# Tuning a minibinder against a bacterial acetyltransferase

The target is a GCN5-related N-acetyltransferase from Caballeronia choica. The site combines part of its beta sheet with the neighboring helices and loops.

Target sequence: MEIKQDSRLVDVRIIRLLEEHVAEMKSITPPESKHALDLDGLRVPEISFWAVWDADNVAGCGAIRELDQNHVELKSMRTASAYQGRGVASRLLRHIVARCREKGYQRISLETGAMDFFIPARRLYAKFGFTECSPFADYRADPNSVFMTMTLS

Starting 90-residue minibinder: DDGATFVEVRFSARRGILDIFANGRLVNRVRIRGRQLFLLAFEGNTLYFLRDRDPDTFFLVRLRREGPNRIAARVIRLTREQFRELARSQ

Predicted starting complex, target first:
């Protein structure tokens, strides 16, 4: 029996984030309209997504967003369920880290879950050289979150 | 070369450009303004992104691998009804 996932299905957490984003934009007079040139003039916000295909199937994805010209946040690491336990996340992370070094970034940081469900993710990041750190960027301490960081040589 | 392929999707909010690289080569460019890009789902050979332009305007960006160095892109503005349909559980 196939799970009811298809190309039209959307993770409800993503939908809720989009709904919250829309509400936030409506409730805030964005100072960005006054200061957009200053932020864009100092650095261009960059978001990069990587996906790895195994033949005709997406096996996994991951993303970075630029925090500043030296520092990026790793986000959205996911592995397709059919590819769990096959080293996809490790291959993808190795690729992303290599690209970050090529682009001249000096630090990668991430936020992940503190619950036992996230132990495999935390072990993967630790294996790559990430260590726990204080909240970064606009994050605040949260008992459900672990923050990790790695300096790039 | 049709085994593991790394595709990078790079979004520049300032320039309103989404660049698509396959194995380091630029294979497609989509011009679309917006602030954020969310990965919604992936299945088979296809990635689905949601991109907001402003508080009430959303686009579905569909990227489909059609060959080793061919990533086709389609941008679809979502109606409110289509957005709700994407949220519907199946």
């Amino acid at each position: 029996m196939e799970i009811k996932q298809d190309s039209r299905l959307v993770d409800v957490r993503i939908i809720r984030l989009l709904e919250e984003h829309v509400a936030e934009m409506k409730s805030i007079t964005p100072p960005e309209s006054k200061h957009a040139l200053d932020l864009d003039g100092l650095r261009v916000p960059e978001i990069s997504f990587w996906a790895v295909w195994d033949a005709d199937n997406v096996a996994g994805c991951g993303a970075i967003r630029e925090l500043d010209q030296n520092h990026v946040e790793l986000k959205s690491m996911r592995t397709a369920s059919a590819y769990q336990g096959r080293g996809v996340a490790s291959r993808l992370l190795r690729h992303i880290v290599a690209r970050c070094r090529e682009k001249g970034y000096q630090r990668i940081s991430l936020e992940t879950g503190a619950m036992d469900f996230f132990i495999p993710a935390r072990r993967l990041y630790a294996k790559f050289g990430f260590t726990e750190c204080s909240p970064f960027a606009d994050y605040r301490a949260d008992p459900n979150s672990v923050f990790m960081t790695m300096t790039l040589s | 070369d049709d085994g593991a392929t790394f595709v990078e999707v790079r979004f520049s909010a300032r320039r309103g450009i989404l660049d698509i690289f396959a194995n380091g080569r630029l294979v497609n460019r989509v011009r679309i303004r917006g602030r954020q890009l969310f990965l919604l789902a992936f299945e088979g050979n296809t990635l689905y992104f949601l991109r907001d332009r402003d508080p009430d305007t959303f686009f579905l960006v569909r990227l489909r691998r059609e060959g080793p160095n061919r990533i086709a892109a389609r941008v679809i503005r979502l109606t409110r009804e289509q957005f709700r349909e994407l949220a519907r559980s199946q």

At the outset, binder T5, V7, V9 and F11, all in the first strand, form backbone hydrogen bonds with target W53, A51, F49 and I47, respectively. The binder's fourth and fifth strands lay hydrophobic side chains on the target's sheet, and the loop between them adds further hydrogen bonds.

Every structure and binding outcome here comes from prediction rather than experiment. Each variant is built on, and compared with, the best design so far, called the baseline.

1. L39F renders the binder more potent in predicted binding. In the fourth strand, leucine and phenylalanine both rest against target F49 and C61, and the larger ring may fill that patch better. Elsewhere, binder F42 reaches target G60 and binder R74 pairs with target E2. This becomes the baseline.

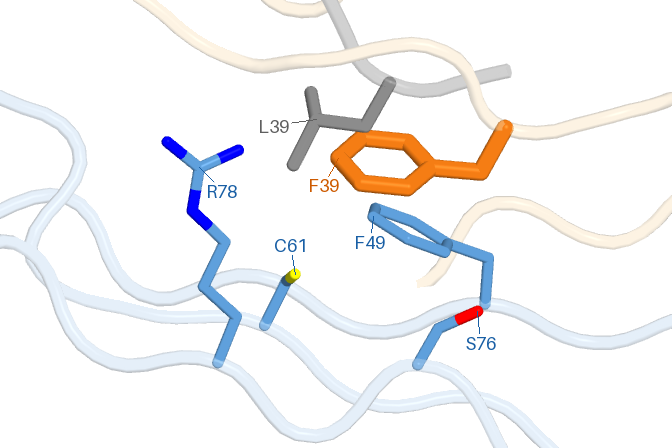
L39F beside target F49, C61, S76 and R78, with the old side chain gray, the new one orange and target residues blue. These views use one predicted model apiece and draw its polar contacts as dashes; the text counts only contacts that most of the models share.

2. E43P leaves the binder's predicted hold far looser. Binder E43 only grazes target Q5, yet the variant has no reliable bound arrangement. Proline lacks an amide hydrogen and restricts the backbone, so it may distort the fourth strand just before binder G44 bonds to target V58. The baseline stands.

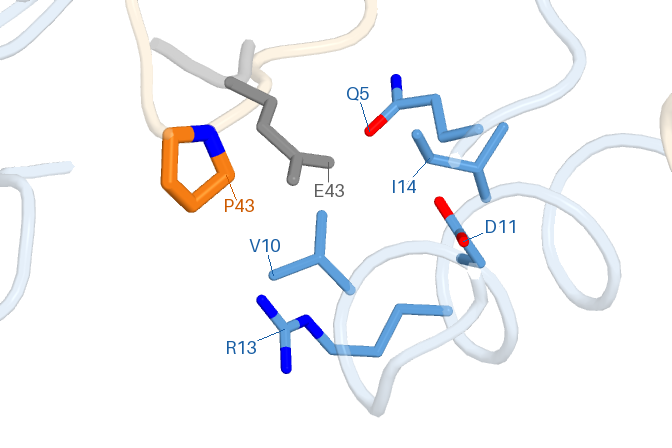
E43P laid onto the earlier pose, near target Q5, V10 and I14.

3. No effect on affinity is expected from L40V with D52T. Binder position 40 goes from brushing target L17 and L18 to packing against L18, while position 52 gives up its contact with target M25. These differences may cancel or simply matter little. Neither change is kept.

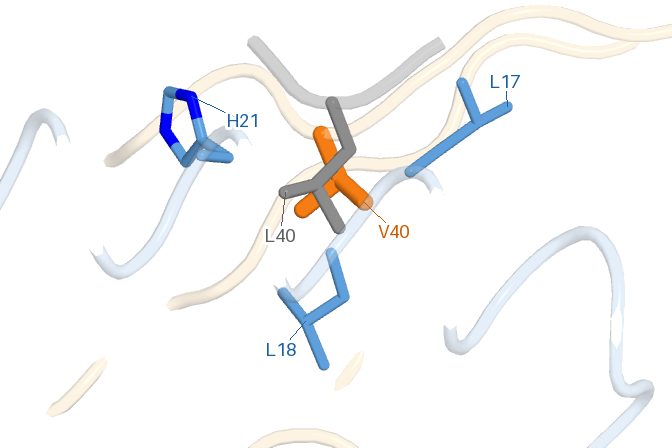
L40V with target L17, L18 and H21.

4. Due to G44Y and I76Y, the modelled interaction is severely undermined. Binder G44 had a backbone hydrogen bond with target V58, and binder I76 hardly reached target E2. The variant cannot be placed with confidence. The loop may need glycine's flexibility, but either tyrosine could be responsible, and both are dropped.

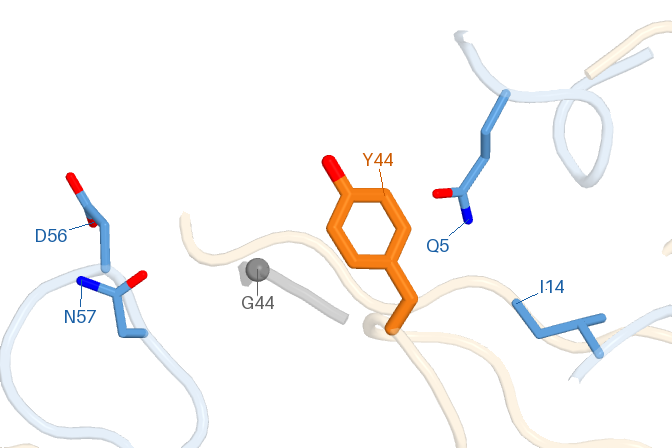
G44Y laid onto the earlier pose, near target Q5, I14, D56 and N57.

5. G3N and R10N render the binder more potent in the prediction. Binder position 3 stays in marginal contact with target W53 and A55. Binder R10 sat near the likewise positive target R99, whereas N10 hydrogen bonds to target S48. The pose shifts, and binder E8 gains a hydrogen bond to target W50. Relief of repulsion is a plausible cause, though neither change is tested alone. Both join the baseline.

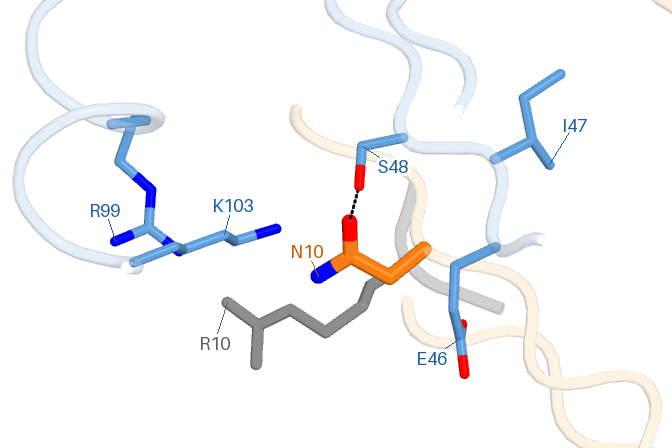
R10N with target E46, I47, S48, R99 and K103.

6. T5S, N45D and R77P leave the computed hold looser. Binder positions 5 and 45 keep their hydrogen bonds to target W53, and position 77 has no stable contact either way. However, D45 loses the asparagine's packing against target D56, perhaps because the two acids repel. The binder shifts, and its R65 loses a bond to the backbone of target A55. No single cause is isolated, and the baseline stays.

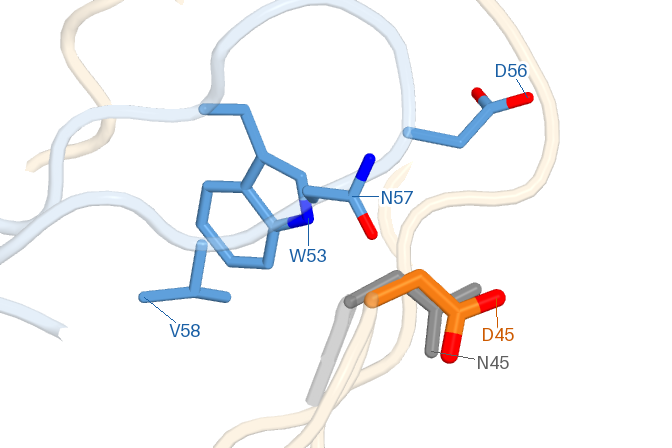
N45D with target W53, D56, N57 and V58, the old binder laid onto the new pose.

7. The predicted effect of D1N, L47Y and F83W on affinity is strongly detrimental. Binder D1 was peripheral, but L47 nestled among target F49, A51, W53 and V58, and binder F83 leaned on target L18. No convincing complex emerges. Larger side chains may crowd these hydrophobic contacts. All three changes are discarded.

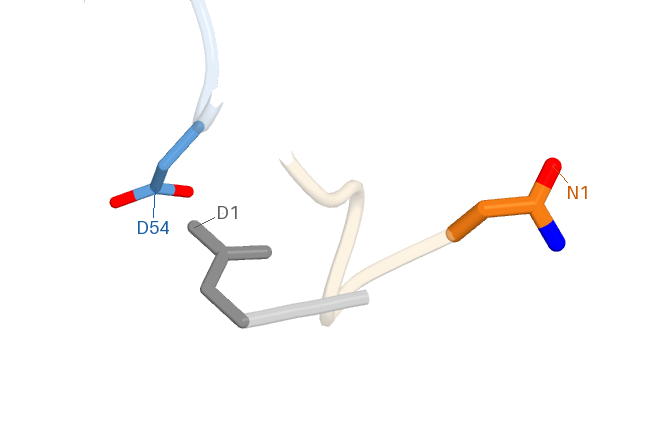
D1N laid onto the earlier pose, near target D54.

8. Due to R35K and L37K, the computed interaction is badly undermined. Binder R35 only skimmed target M25, T29 and V44, as binder L37 did target I47. Such faint contacts do not explain why the variant lacks a dependable pose, though charge at a formerly hydrophobic position might unsettle the binder's fold. The baseline holds.

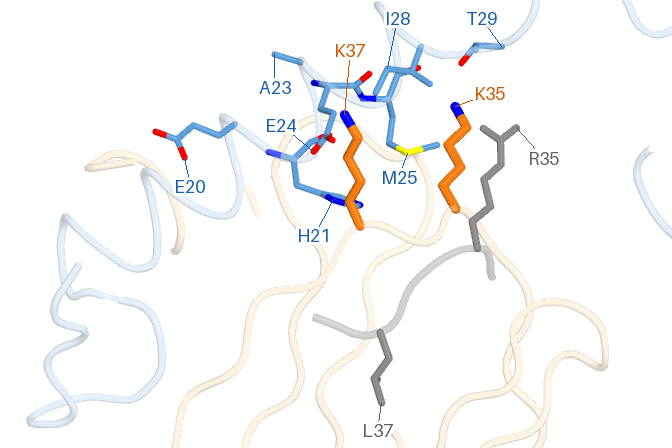
L37K and R35K laid onto the earlier pose, near target H21, E24, M25 and T29.

9. L40Y and F49L render the binder less potent in predicted binding. Binder L40 scarcely met target L18, while Y40 reaches target H21, F49, C61, S76 and R78. Binder position 49 still touches target F49. In the shifted pose, though, binder F39 loses target F49 and C61, suggesting that the tyrosine displaces a useful neighbor. Neither change is kept.

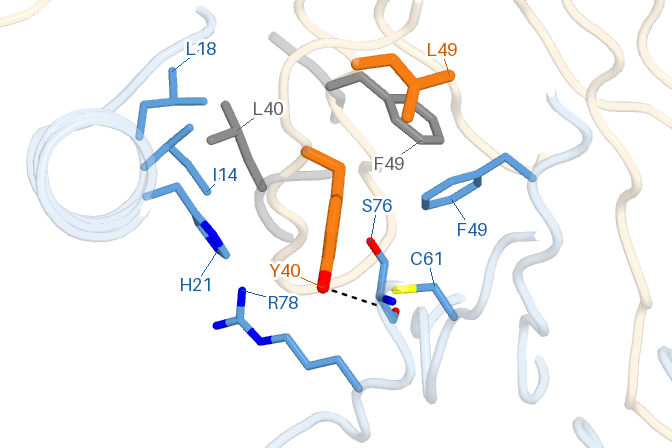
L40Y and F49L with target H21, F49, C61, S76 and R78.

10. T5S alone leaves the predicted hold much looser. Serine preserves the backbone bond to target W53, but the binder moves, and its G44 and N45 lose their links to target V58, W53 and D56. Threonine's branched side chain favors strand geometry and may help keep the binder aligned. T5 stays.

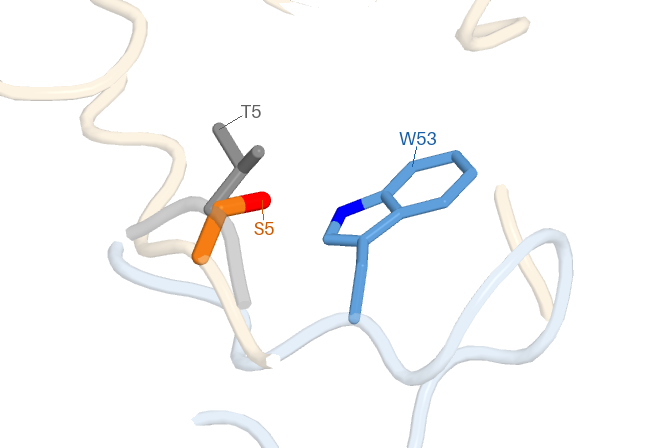
T5S beside target W53.

11. The expected effect of E8D and F42L on affinity is highly detrimental. Binder E8 hydrogen bonded to target W50 and formed a salt bridge with target R99, while binder F42 covered target V58, C61 and A80. The variant finds no trustworthy pose. Both replacements are smaller and may fall short of these partners. The baseline is unchanged.

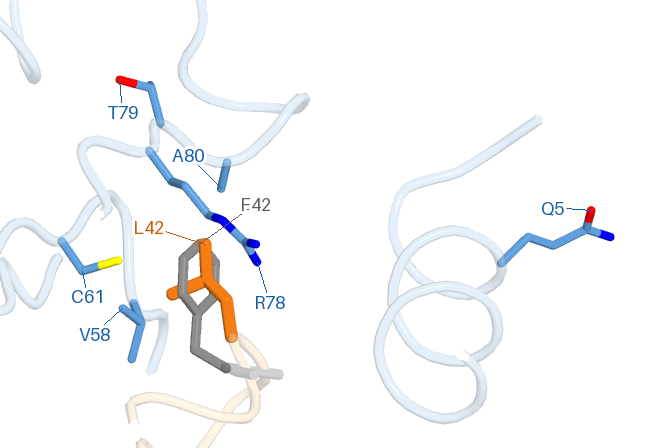
F42L with target V58, C61, R78 and A80.

12. Due to G44N, N45V and Q90S, the modelled interaction is greatly undermined. The binder's loop residues lose their hydrogen bonds to target V58 and W53, and its position 90 lets go of target V10. Binder E43 takes over backbone pairing with target V58, but binder F42 leaves its hydrophobic patch, which suggests that the loop has slipped. None of this carries forward.

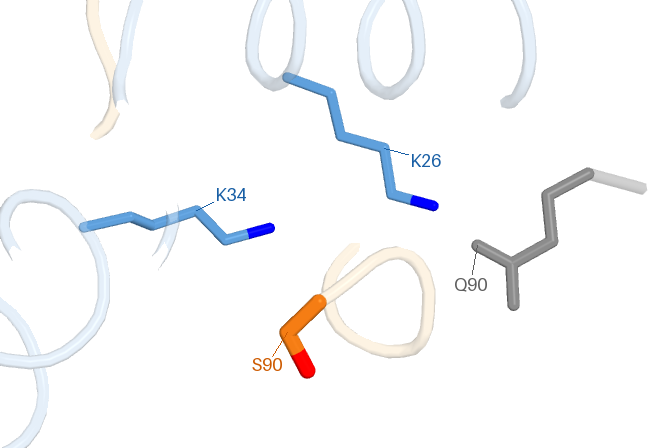
Q90S with target K26 and K34, the old binder laid onto the new pose.

13. L37F renders the binder less potent in the prediction. Either side chain only brushes target I47, so direct contacts offer no explanation. The pose shifts, with binder Y48 replacing binder F83 against target L18. L37 stays.

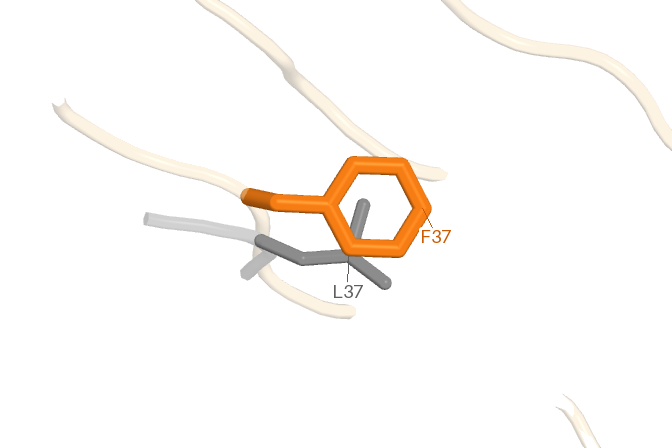
L37F, with the old binder laid onto the new pose.

14. A4E, Q36S and R77P leave the predicted hold tighter. Binder A4 made only glancing contacts, whereas E4 packs against target V52 and forms a salt bridge with target R91. Binder positions 36 and 77 had no stable partners; now S36 grazes target R43 and P77 rests on target V22. The pose shifts, bringing binder F39 onto target R78 and binder L40 onto target V10 and I15. Charge pairing and packing may both contribute, and all three changes enter the baseline.

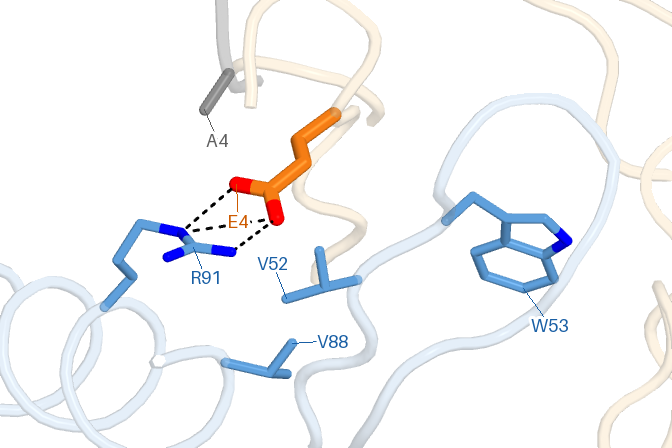
A4E with target V52, W53, V88 and R91.

15. The computed effect of T5S and Q82L on affinity is detrimental. Binder S5 keeps the backbone bond to target W53, but L82 loses the glutamine's contact with target L18. As the pose shifts, binder E43 parts from target V12 and R16, and binder N45 loses its bond to target W53. The loop disturbance echoes T5S alone, although Q82L may contribute. Both are dropped.

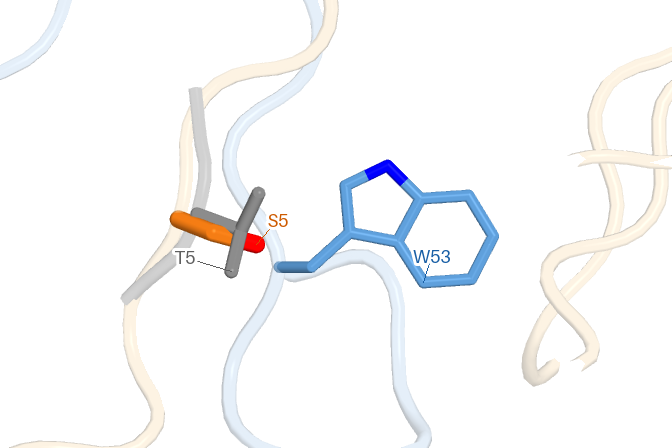
T5S beside target W53, the old binder laid onto the new pose.

The best design is variant 14, which carries G3N, A4E, R10N, Q36S, L39F and R77P. It is predicted to bind far better than the start, with a confidently modelled interface.

Final sequence: DDNETFVEVNFSARRGILDIFANGRLVNRVRIRGRSLFFLAFEGNTLYFLRDRDPDTFFLVRLRREGPNRIAARVIPLTREQFRELARSQ

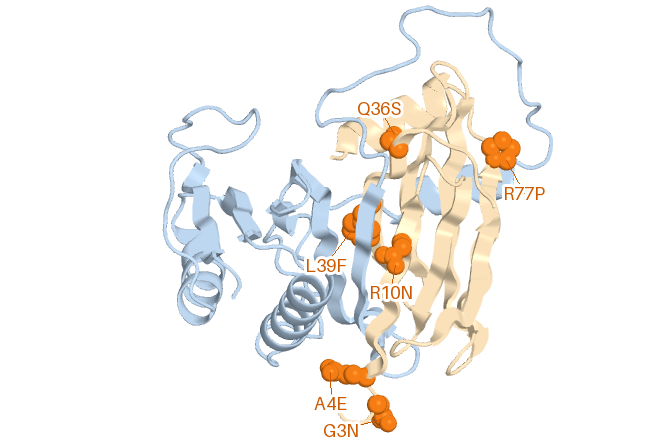
The final complex, with the target pale blue, the binder pale orange and side chains that differ from the start as orange spheres.

For this target, the predictions favor a binder whose first strand pairs along target I47 to W53, with threonine at binder position 5 and hydrophobic residues at 6, 7 and 9. Acids at binder positions 4 and 8 complement target R91, R99 and K103, and a neutral polar residue appears to suit position 10. Against the target's sheet, the predictions favor phenylalanines at binder positions 39 and 42 and leucine at 47, with binder G44 and N45 securing the loop.

They argue against serine at binder position 5, phenylalanine at 37 and proline at 43. Less certainly, since the changes came in groups, they also disfavor smaller side chains at 8 or 42, lysine at 37, tyrosine at 40 or 47, and replacing the loop's glycine and asparagine.